An acidic protein surface poses a double problem for a binder: its carboxylates are costly to pull out of water unless they gain polar partners, while the nonpolar patches between them call for close-fitting side chains. The site considered here, on the HicB protein from Pseudomonadota, combined an acid-rich helix with neighbouring strands and loops, and the binder was a nanobody. Every structure and outcome described here was computed, and none was measured.

Target sequence: MKYRGYEAVISFDEEDQILHGRALNVRDVISFHGESTGEVRQAFEEAIDDYLVDCAEQGKNPDKPFSGKFVVRVKPDVHRQAVILAAREHVSLNVWLASAVEEKIKKTG

Starting nanobody: QVQLVESGGGMVQPGGSLRLSCAASGFTFRFYGMSWVRRAPGKGPEWVSTIEYFNRRTSYADSVKGRFTISRDNAKNTLYLQMNSLKPEDTALYYCARLRRYETEDRYSHWGQGTQVTVSS

Folding the sequences together gives this model.
């Protein structure tokens, strides 16, 4: 479920017999509930709209769910090979990895 | 715009009862948790009670448990506080407050103007 650059996961709360949603990859815990998929979507959109308004009024930068930065850890030999391959292509390791991630996404999407 | 308007305050003798109401408008009431917060003369705000927007979960400050009941009517966009067995220490300005839908130190997005409750002999 997506809205204004935010994504949410929806799960069923069996104890309360209600759908529960939470925004992904944000430090601020943004959550919402609904009894139907339509109500849950409305609750999500209103929660995001209110969050962004509140941030603007407070002069706070809203948390963005995806910054484009992340850390990976690989085996030392994989690291060595990536450095060699990036050098062969005359690009930095960072550029080489970014391209590889984009290619993997296209291939599996 | 979000508006919260409290009513039902007044003067009552110790042991008496009052029912506070908070009329809500300008937002989808059923999607928000709501609280009552009170401010006694010369003191800071004190949380009284919270109701989640599912109408099944409520919580109370220890000082009011068993005497106060929070409730809501989503069809009428109205929050209630039934106050029984009132004591002089319950004298305060009572505010209706709307909870934010994300966790933060400043939990309330909007407040009403308050309704005065005075408990005296």
């Amino acid at each position: 479920m997506k809205y204004r650059g935010y994504e949410a996961v929806i799960s069923f709360d069996e104890e309360d017999q209600i759908l529960h949603g939470r925004a992904l990859n944000v430090r601020d815990v943004i959550s919402f509930h609904g009894e139907s998929t339509g109500e849950v979507r409305q609750a999500f959109e209103e929660a995001i709209d209110d969050y962004l308004v509140d941030c603007a009024e407070q002069g706070k930068n809203p948390d963005k769910p995806f910054s484009g930065k992340f850390v990976v850890r690989v085996k030392p030999d994989v690291h060595r090979q990536a450095v060699i391959l990036a050098a062969r292509e005359h690009v930095s390791l960072n550029v080489w990895l970014a391209s590889a991630v984009e290619e993997k996404i296209k291939k599996t999407g | 715009q979000v508006q919260l308007v409290e009513s039902g305050g007044g003067m009552v003798q110790p042991g008496g009862s009052l029912r506070l109401s908070c009329a809500a408008s300008g937002f989808t009431f059923r999607f928000y948790g709501m609280s009552w917060v009170r401010r006694a003369p010369g003191k800071g705000p004190e949380w009284v009670s919270t109701i989640e927007y599912f109408n099944r979960r409520t919580s109370y400050a220890d000082s009011v448990k068993g005497r106060f009941t929070i409730s809501r009517d989503n069809a009428k966009n109205t929050l209630y506080l039934q106050m029984n067995s009132l004591k002089p220490e319950d004298t305060a300005l009572y505010y209706c407050a709307r909870l934010r839908r994300y966790e933060t130190e400043d939990r309330y997005s909007h407040w009403g103007q308050g309704t005065q409750v005075t408990v005296s002999s």

Residues are numbered sequentially along each chain, without an antibody numbering scheme. Each trial edited the incumbent, the best design up to that point, and was compared with it.

Trial 1 changed E to P at position 103 in CDR3, where the glutamate lay against target V29 and shared a backbone hydrogen bond with it. The edit was predicted to be neutral and was not kept. Proline still touched V29 but lost the hydrogen bond, consistent with its lack of a backbone NH, and binder Y102 lost contact with target I30.

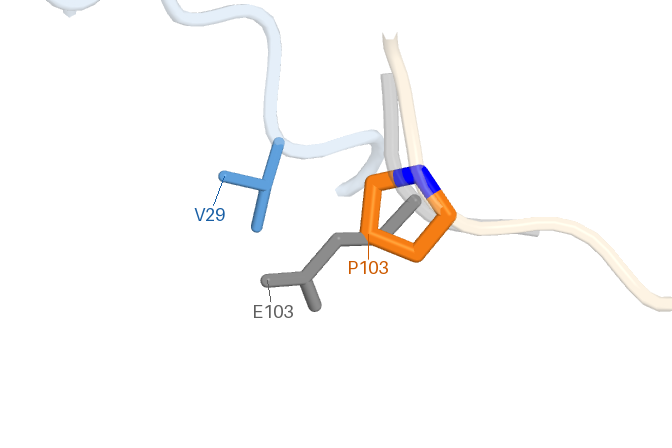
E to P at position 103 beside target V29, with the old side chain gray, the new one orange and the target blue. Each close-up shows one of several predicted models, with close polar atoms joined by dashes; only those that persist from model to model count as bonds in the text.

Trial 2 combined F to Q at position 31 in CDR1 with R to K at position 98 in CDR3. The phenylalanine rested on target E39, Q42, A43 and E46, while the arginine grazed target D50. The modelled interaction stayed about the same, and the incumbent remained. Glutamine hydrogen-bonded to the backbone of target H33, and lysine found no lasting partner. Binder R30 also gained a bond to H33 while binder Y53 lost its own, so gains and losses may have cancelled.

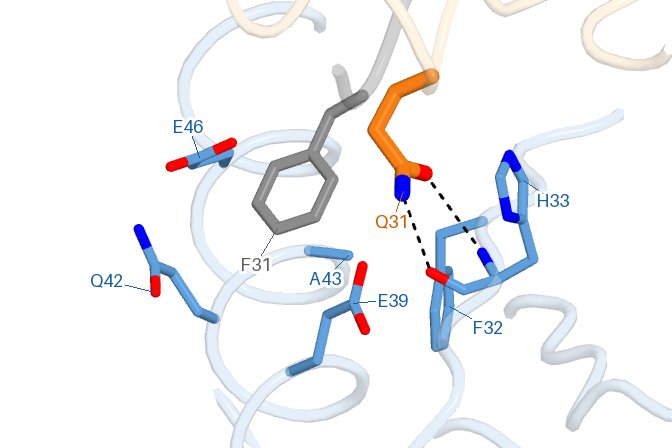
F to Q at position 31, with target H33, E39, Q42, A43 and E46.

Trial 3 changed F to Y at position 54 in CDR2, whose ring touched target H33. This was expected to make no real difference and was set aside. Tyrosine kept H33 and also reached target I18, suggesting that the hydroxyl was tolerated but added little.

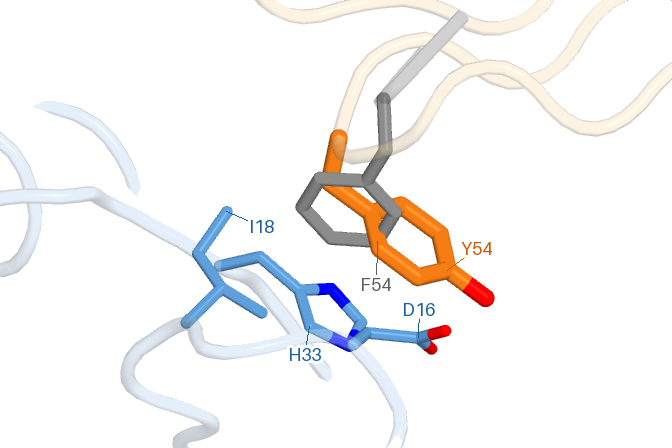
F to Y at position 54, with target D16, I18 and H33.

Trial 4 changed E to A at position 103, again replacing the glutamate beside target V29. The modelled interaction got much stronger, and this design became the incumbent. Alanine kept the backbone bond to V29. Among other shifts, binder T28 and Y32 gained contacts with target E46, and binder Y53 bonded to target D16. Removing a negative charge near an acidic surface probably helped; proline had removed it too, but perhaps spent the gain by sacrificing the backbone bond.

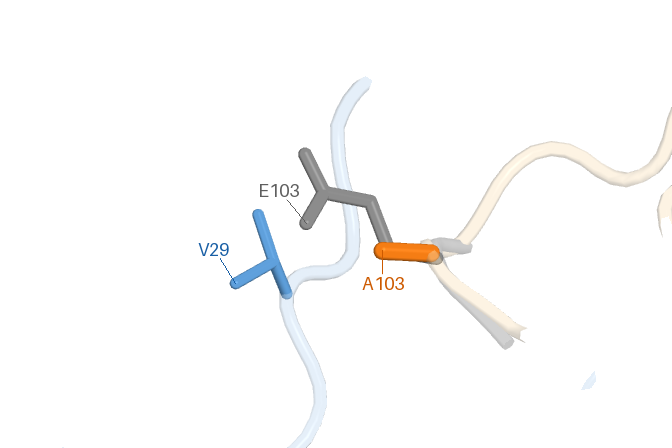
E to A at position 103, with target V29.

Trial 5 paired R to S at position 30 with Y to G at position 53. The arginine formed a salt bridge with target E39, and the tyrosine hydrogen-bonded to target D16 and H33. The pair was predicted to be strongly deleterious and was dropped. The nanobody could no longer be placed reliably, plausibly because CDR1 and CDR2 had each lost an anchor, though the two effects could not be separated.

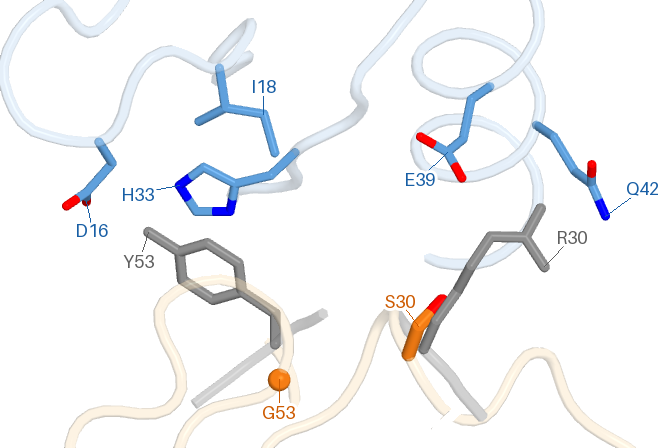
Y to G at position 53 and R to S at position 30, with target D16, H33 and E39.

Trial 6 changed F to I at position 31, where the ring covered target E39, Q42 and A43. This was expected to hurt greatly, so the incumbent stood. No dependable binding geometry emerged. Since isoleucine is also hydrophobic, its branched shape was the likelier problem; unbranched glutamine had been tolerated, albeit in another background and with a second edit.

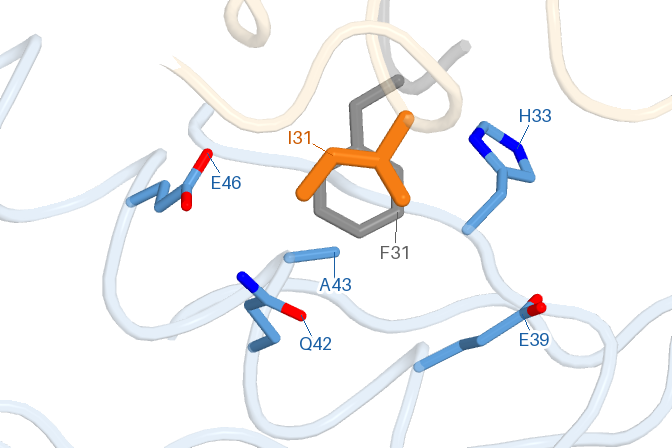
F to I at position 31, with target E39, Q42 and A43.

Trial 7 made two edits, Y to D at position 32 and A to R at position 103. The tyrosine touched target E46 and hydrogen-bonded to D50, while the alanine bonded to the backbone of target V29. The predicted effect was neutral, and neither edit was retained. Aspartate had no stable contact, whereas arginine made backbone bonds with target D28 and V29. A gain at one position may have masked a loss at the other.

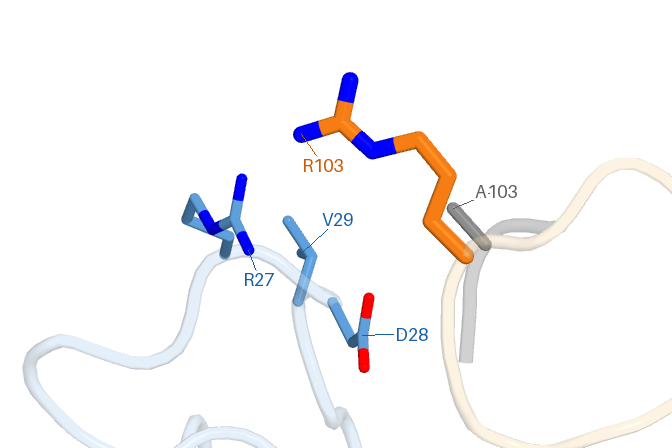
A to R at position 103, with target R27, D28 and V29.

Trial 8 changed T to N at position 28, F to D at position 31 and Y to N at position 32. All three faced the target helix: threonine bonded to E46, phenylalanine covered E39, Q42 and A43, and tyrosine met E46 and D50. The modelled interaction got far weaker, and the edits were discarded. The complex was too uncertain to interpret, although an aspartate facing glutamates was a plausible liability.

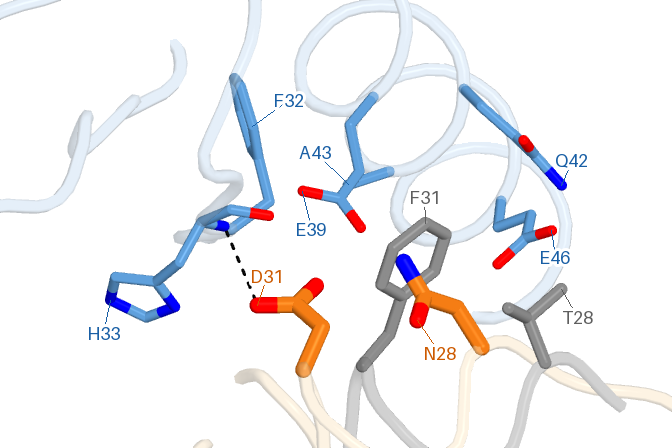
F to D at position 31 and T to N at position 28, with target E39, Q42, A43 and E46.

Trial 9 joined F to Y at position 31, against the target helix, with R to N at position 56, where the CDR2 arginine bonded to the backbone of target D16. Together they were expected to hurt badly and were not kept. The prediction gave no trustworthy placement. Either a crowded hydroxyl or the loss of the arginine could have been responsible.

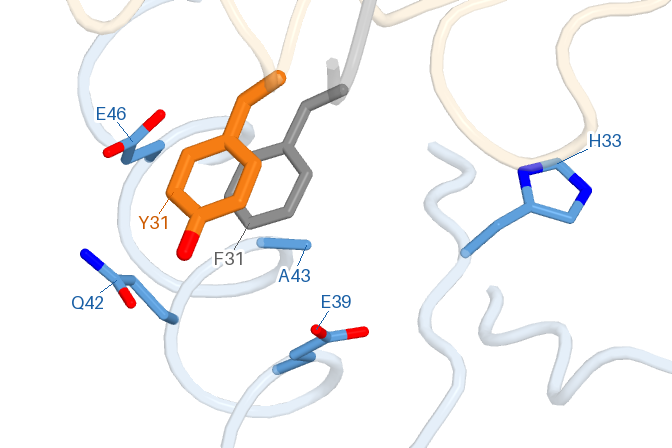
F to Y at position 31, with target E39, Q42, A43 and E46.

Trial 10 changed F to S at position 31 and R to Y at position 101. The phenylalanine lay on the helix; the CDR3 arginine bonded to the backbones of target S31 and A43 and touched A47. The combination was predicted to be highly deleterious, leaving the incumbent in place. New contacts could not be assigned, and the loss of the ring might have sufficed without any harm from tyrosine.

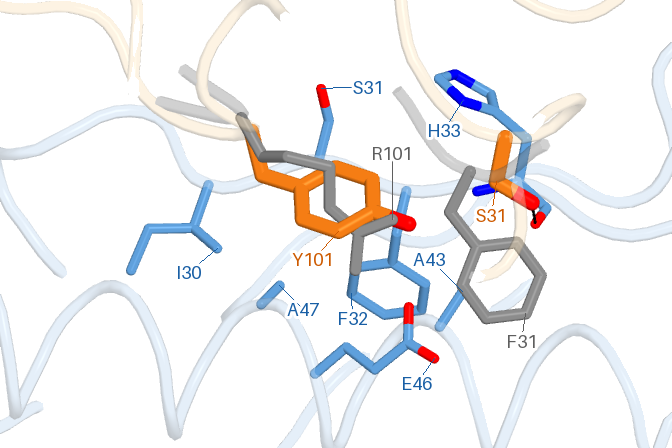
R to Y at position 101 and F to S at position 31, with target S31, F32, A43 and A47.

Trial 11 changed Y to Q at position 53, F to Y at position 54 and Y to W at position 102. On the target, the first residue bonded to D16 and H33, the second now touched I18, H33, G34, E35 and E39, and the third met I30, Y51 and D54. The modelled interaction got weaker, and the set was dropped. Glutamine lost the bond to D16, and tryptophan spread further but lost the hydrogen bond to D54. These losses may have outweighed the new tyrosine's bond to E39.

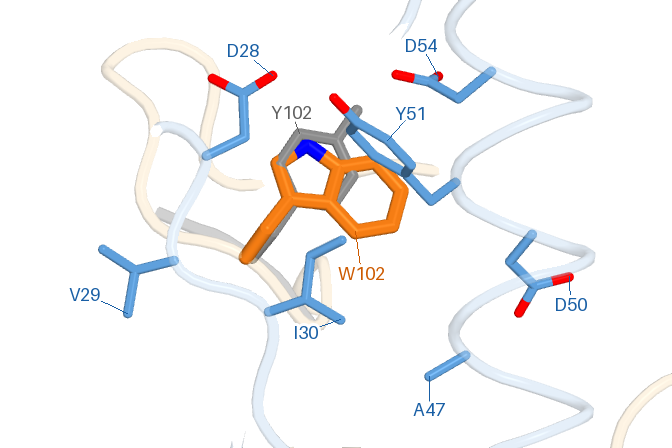
Y to W at position 102, with target D28, I30, D50, Y51 and D54.

Trial 12 combined F to H at position 27, which only brushed target E46, with R to N at position 56, which held target D16. This was expected to hurt severely and was not adopted. The nanobody's placement became uncertain. The edit at position 56 was shared with trial 9, which cast suspicion on it, but it was never tested alone.

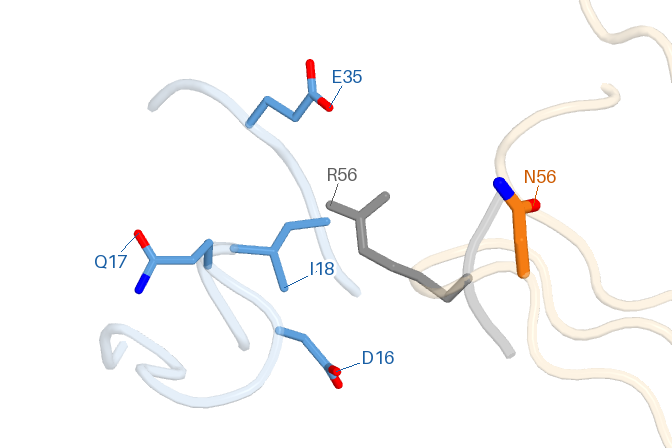
R to N at position 56, with target D16, Q17, I18 and E35.

Trial 13 changed F to P at position 31, over target E39, Q42 and A43, and R to K at position 101, beside target S31, A43 and A47. The modelled interaction got much weaker, so the incumbent stayed. No reliable complex was obtained. Lysine preserved the charge, while proline removed the aromatic ring and may have distorted CDR1, but either could have contributed.

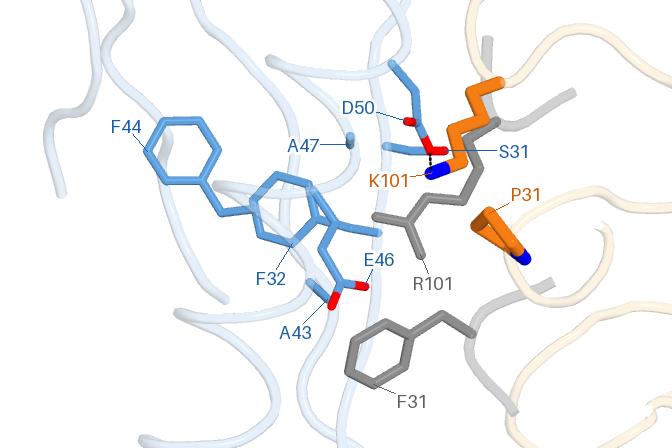
R to K at position 101 and F to P at position 31, with target S31, A43, E46 and A47.

Trial 14 changed R to M at position 101, A to P at position 103 and E to R at position 105. The arginine spanned target S31, A43 and A47, the alanine bonded to target V29, and the glutamate had no regular partner. The set was predicted to be beneficial and gave a new incumbent. Methionine kept the backbone bond to S31 and nestled against target F32 and A47. Proline touched V29 without bonding, and the new arginine made no persistent contact. Better nonpolar packing or the loss of another acid could have explained the gain.

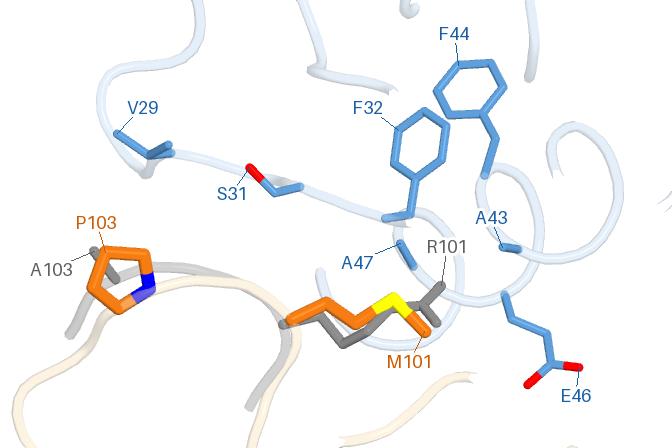
R to M at position 101 and A to P at position 103, with target V29, S31, F32 and A47.

Trial 15 paired Y to W at position 32 with R to K at position 56. The tyrosine hydrogen-bonded to target E46 and D50, and the arginine contacted target D16 and I18. The pair was expected to help, and both edits entered the incumbent. Tryptophan bonded to E46 while lying across E46 and D50, and lysine kept the bond to the D16 backbone. Binder R100 gained a salt bridge to target D50, and binder Y102 reached target D28. The broader ring may have seated the loops better.

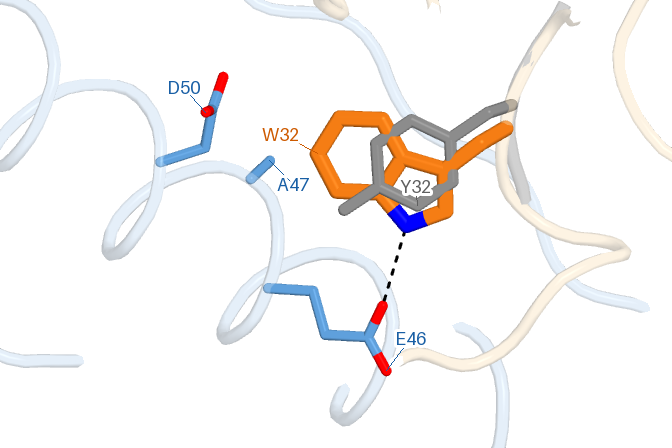
Y to W at position 32, with target E46, A47 and D50.

Trial 16 changed W to Y at position 32, removing the indole from target E46 and D50 while leaving binder K56. The reversal was predicted to be strongly deleterious and was rejected. Tyrosine hydrogen-bonded to both acids but no longer lay against them, and the contacts just gained by binder R100 and Y102 disappeared. This isolated tryptophan's contribution in this background and suggested that its broad surface mattered beyond hydrogen bonding.

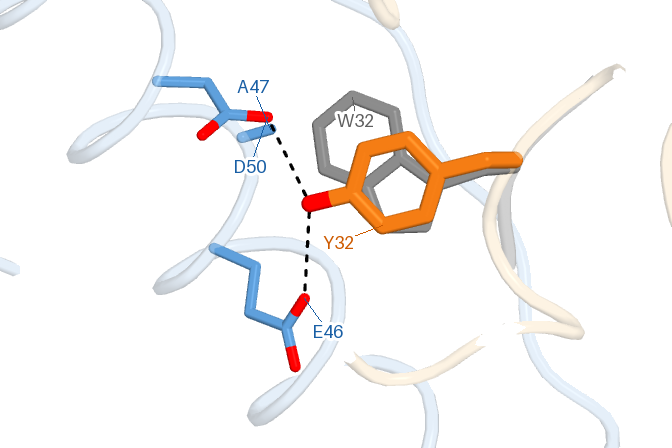
W to Y at position 32, with target E46, A47 and D50.

Trial 17 changed R to H at position 57, Y to Q at position 102 and T to R at position 104. On the target, the arginine formed a salt bridge with D16, the tyrosine contacted D28, I30, Y51 and D54, and the threonine skimmed D54 and Q58. The modelled interaction got far weaker, and the incumbent was retained. Histidine lost its hold, glutamine kept only Y51, and the new arginine approached the like charge of target K60. New salt bridges from binder R100 and R107 apparently could not compensate.

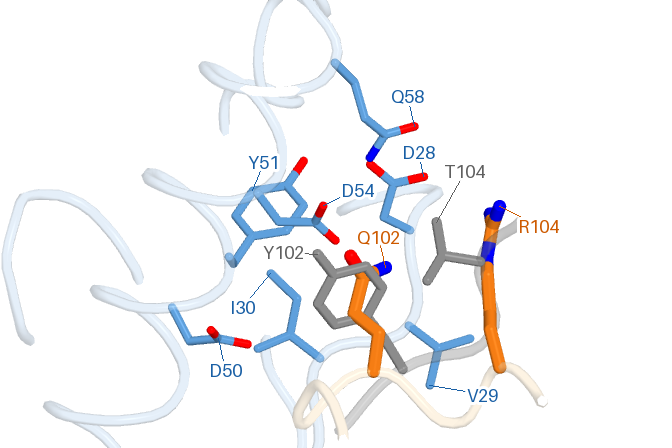
Y to Q at position 102 and T to R at position 104, with target D28, I30, Y51, D54 and Q58.

The best design overall came from trial 15, and its predicted interaction was far stronger than that of the start. It carried W32, K56, M101, P103 and R105, and its interface was modelled with confidence.

Final nanobody: QVQLVESGGGMVQPGGSLRLSCAASGFTFRFWGMSWVRRAPGKGPEWVSTIEYFNKRTSYADSVKGRFTISRDNAKNTLYLQMNSLKPEDTALYYCARLRMYPTRDRYSHWGQGTQVTVSS

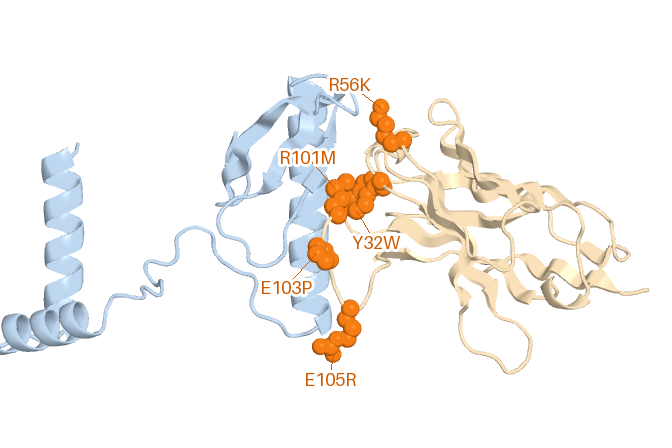
The final complex, with the target pale blue, the binder pale orange and the side chains that differ from the start as orange spheres.

Against this target, the predictions favored aromatic side chains on the helix, with the clearest evidence for phenylalanine at binder position 31 and tryptophan at 32. The preferred design also placed Y53 and F54 around target H33, a flexible nonpolar M101 against target F32 and A47, and Y102 where it could both pack and hydrogen-bond to target D54. Polar and basic binder residues met the target's acids: T28 with E46, R30 with E39, K56 and R57 with D16, R98 with D50, and R100 with D50 and D54. At binder position 103, alanine was favored over glutamate, and proline was tolerated.

The predictions argued against isoleucine at binder position 31 and against returning to tyrosine at 32. Less certainly, because the edits came in groups, they disfavored most other replacements at 31, asparagine at 56, stripping away partners of the target's acids, removing the tyrosines at 53 and 102, and placing a positive charge at 104 near target K60.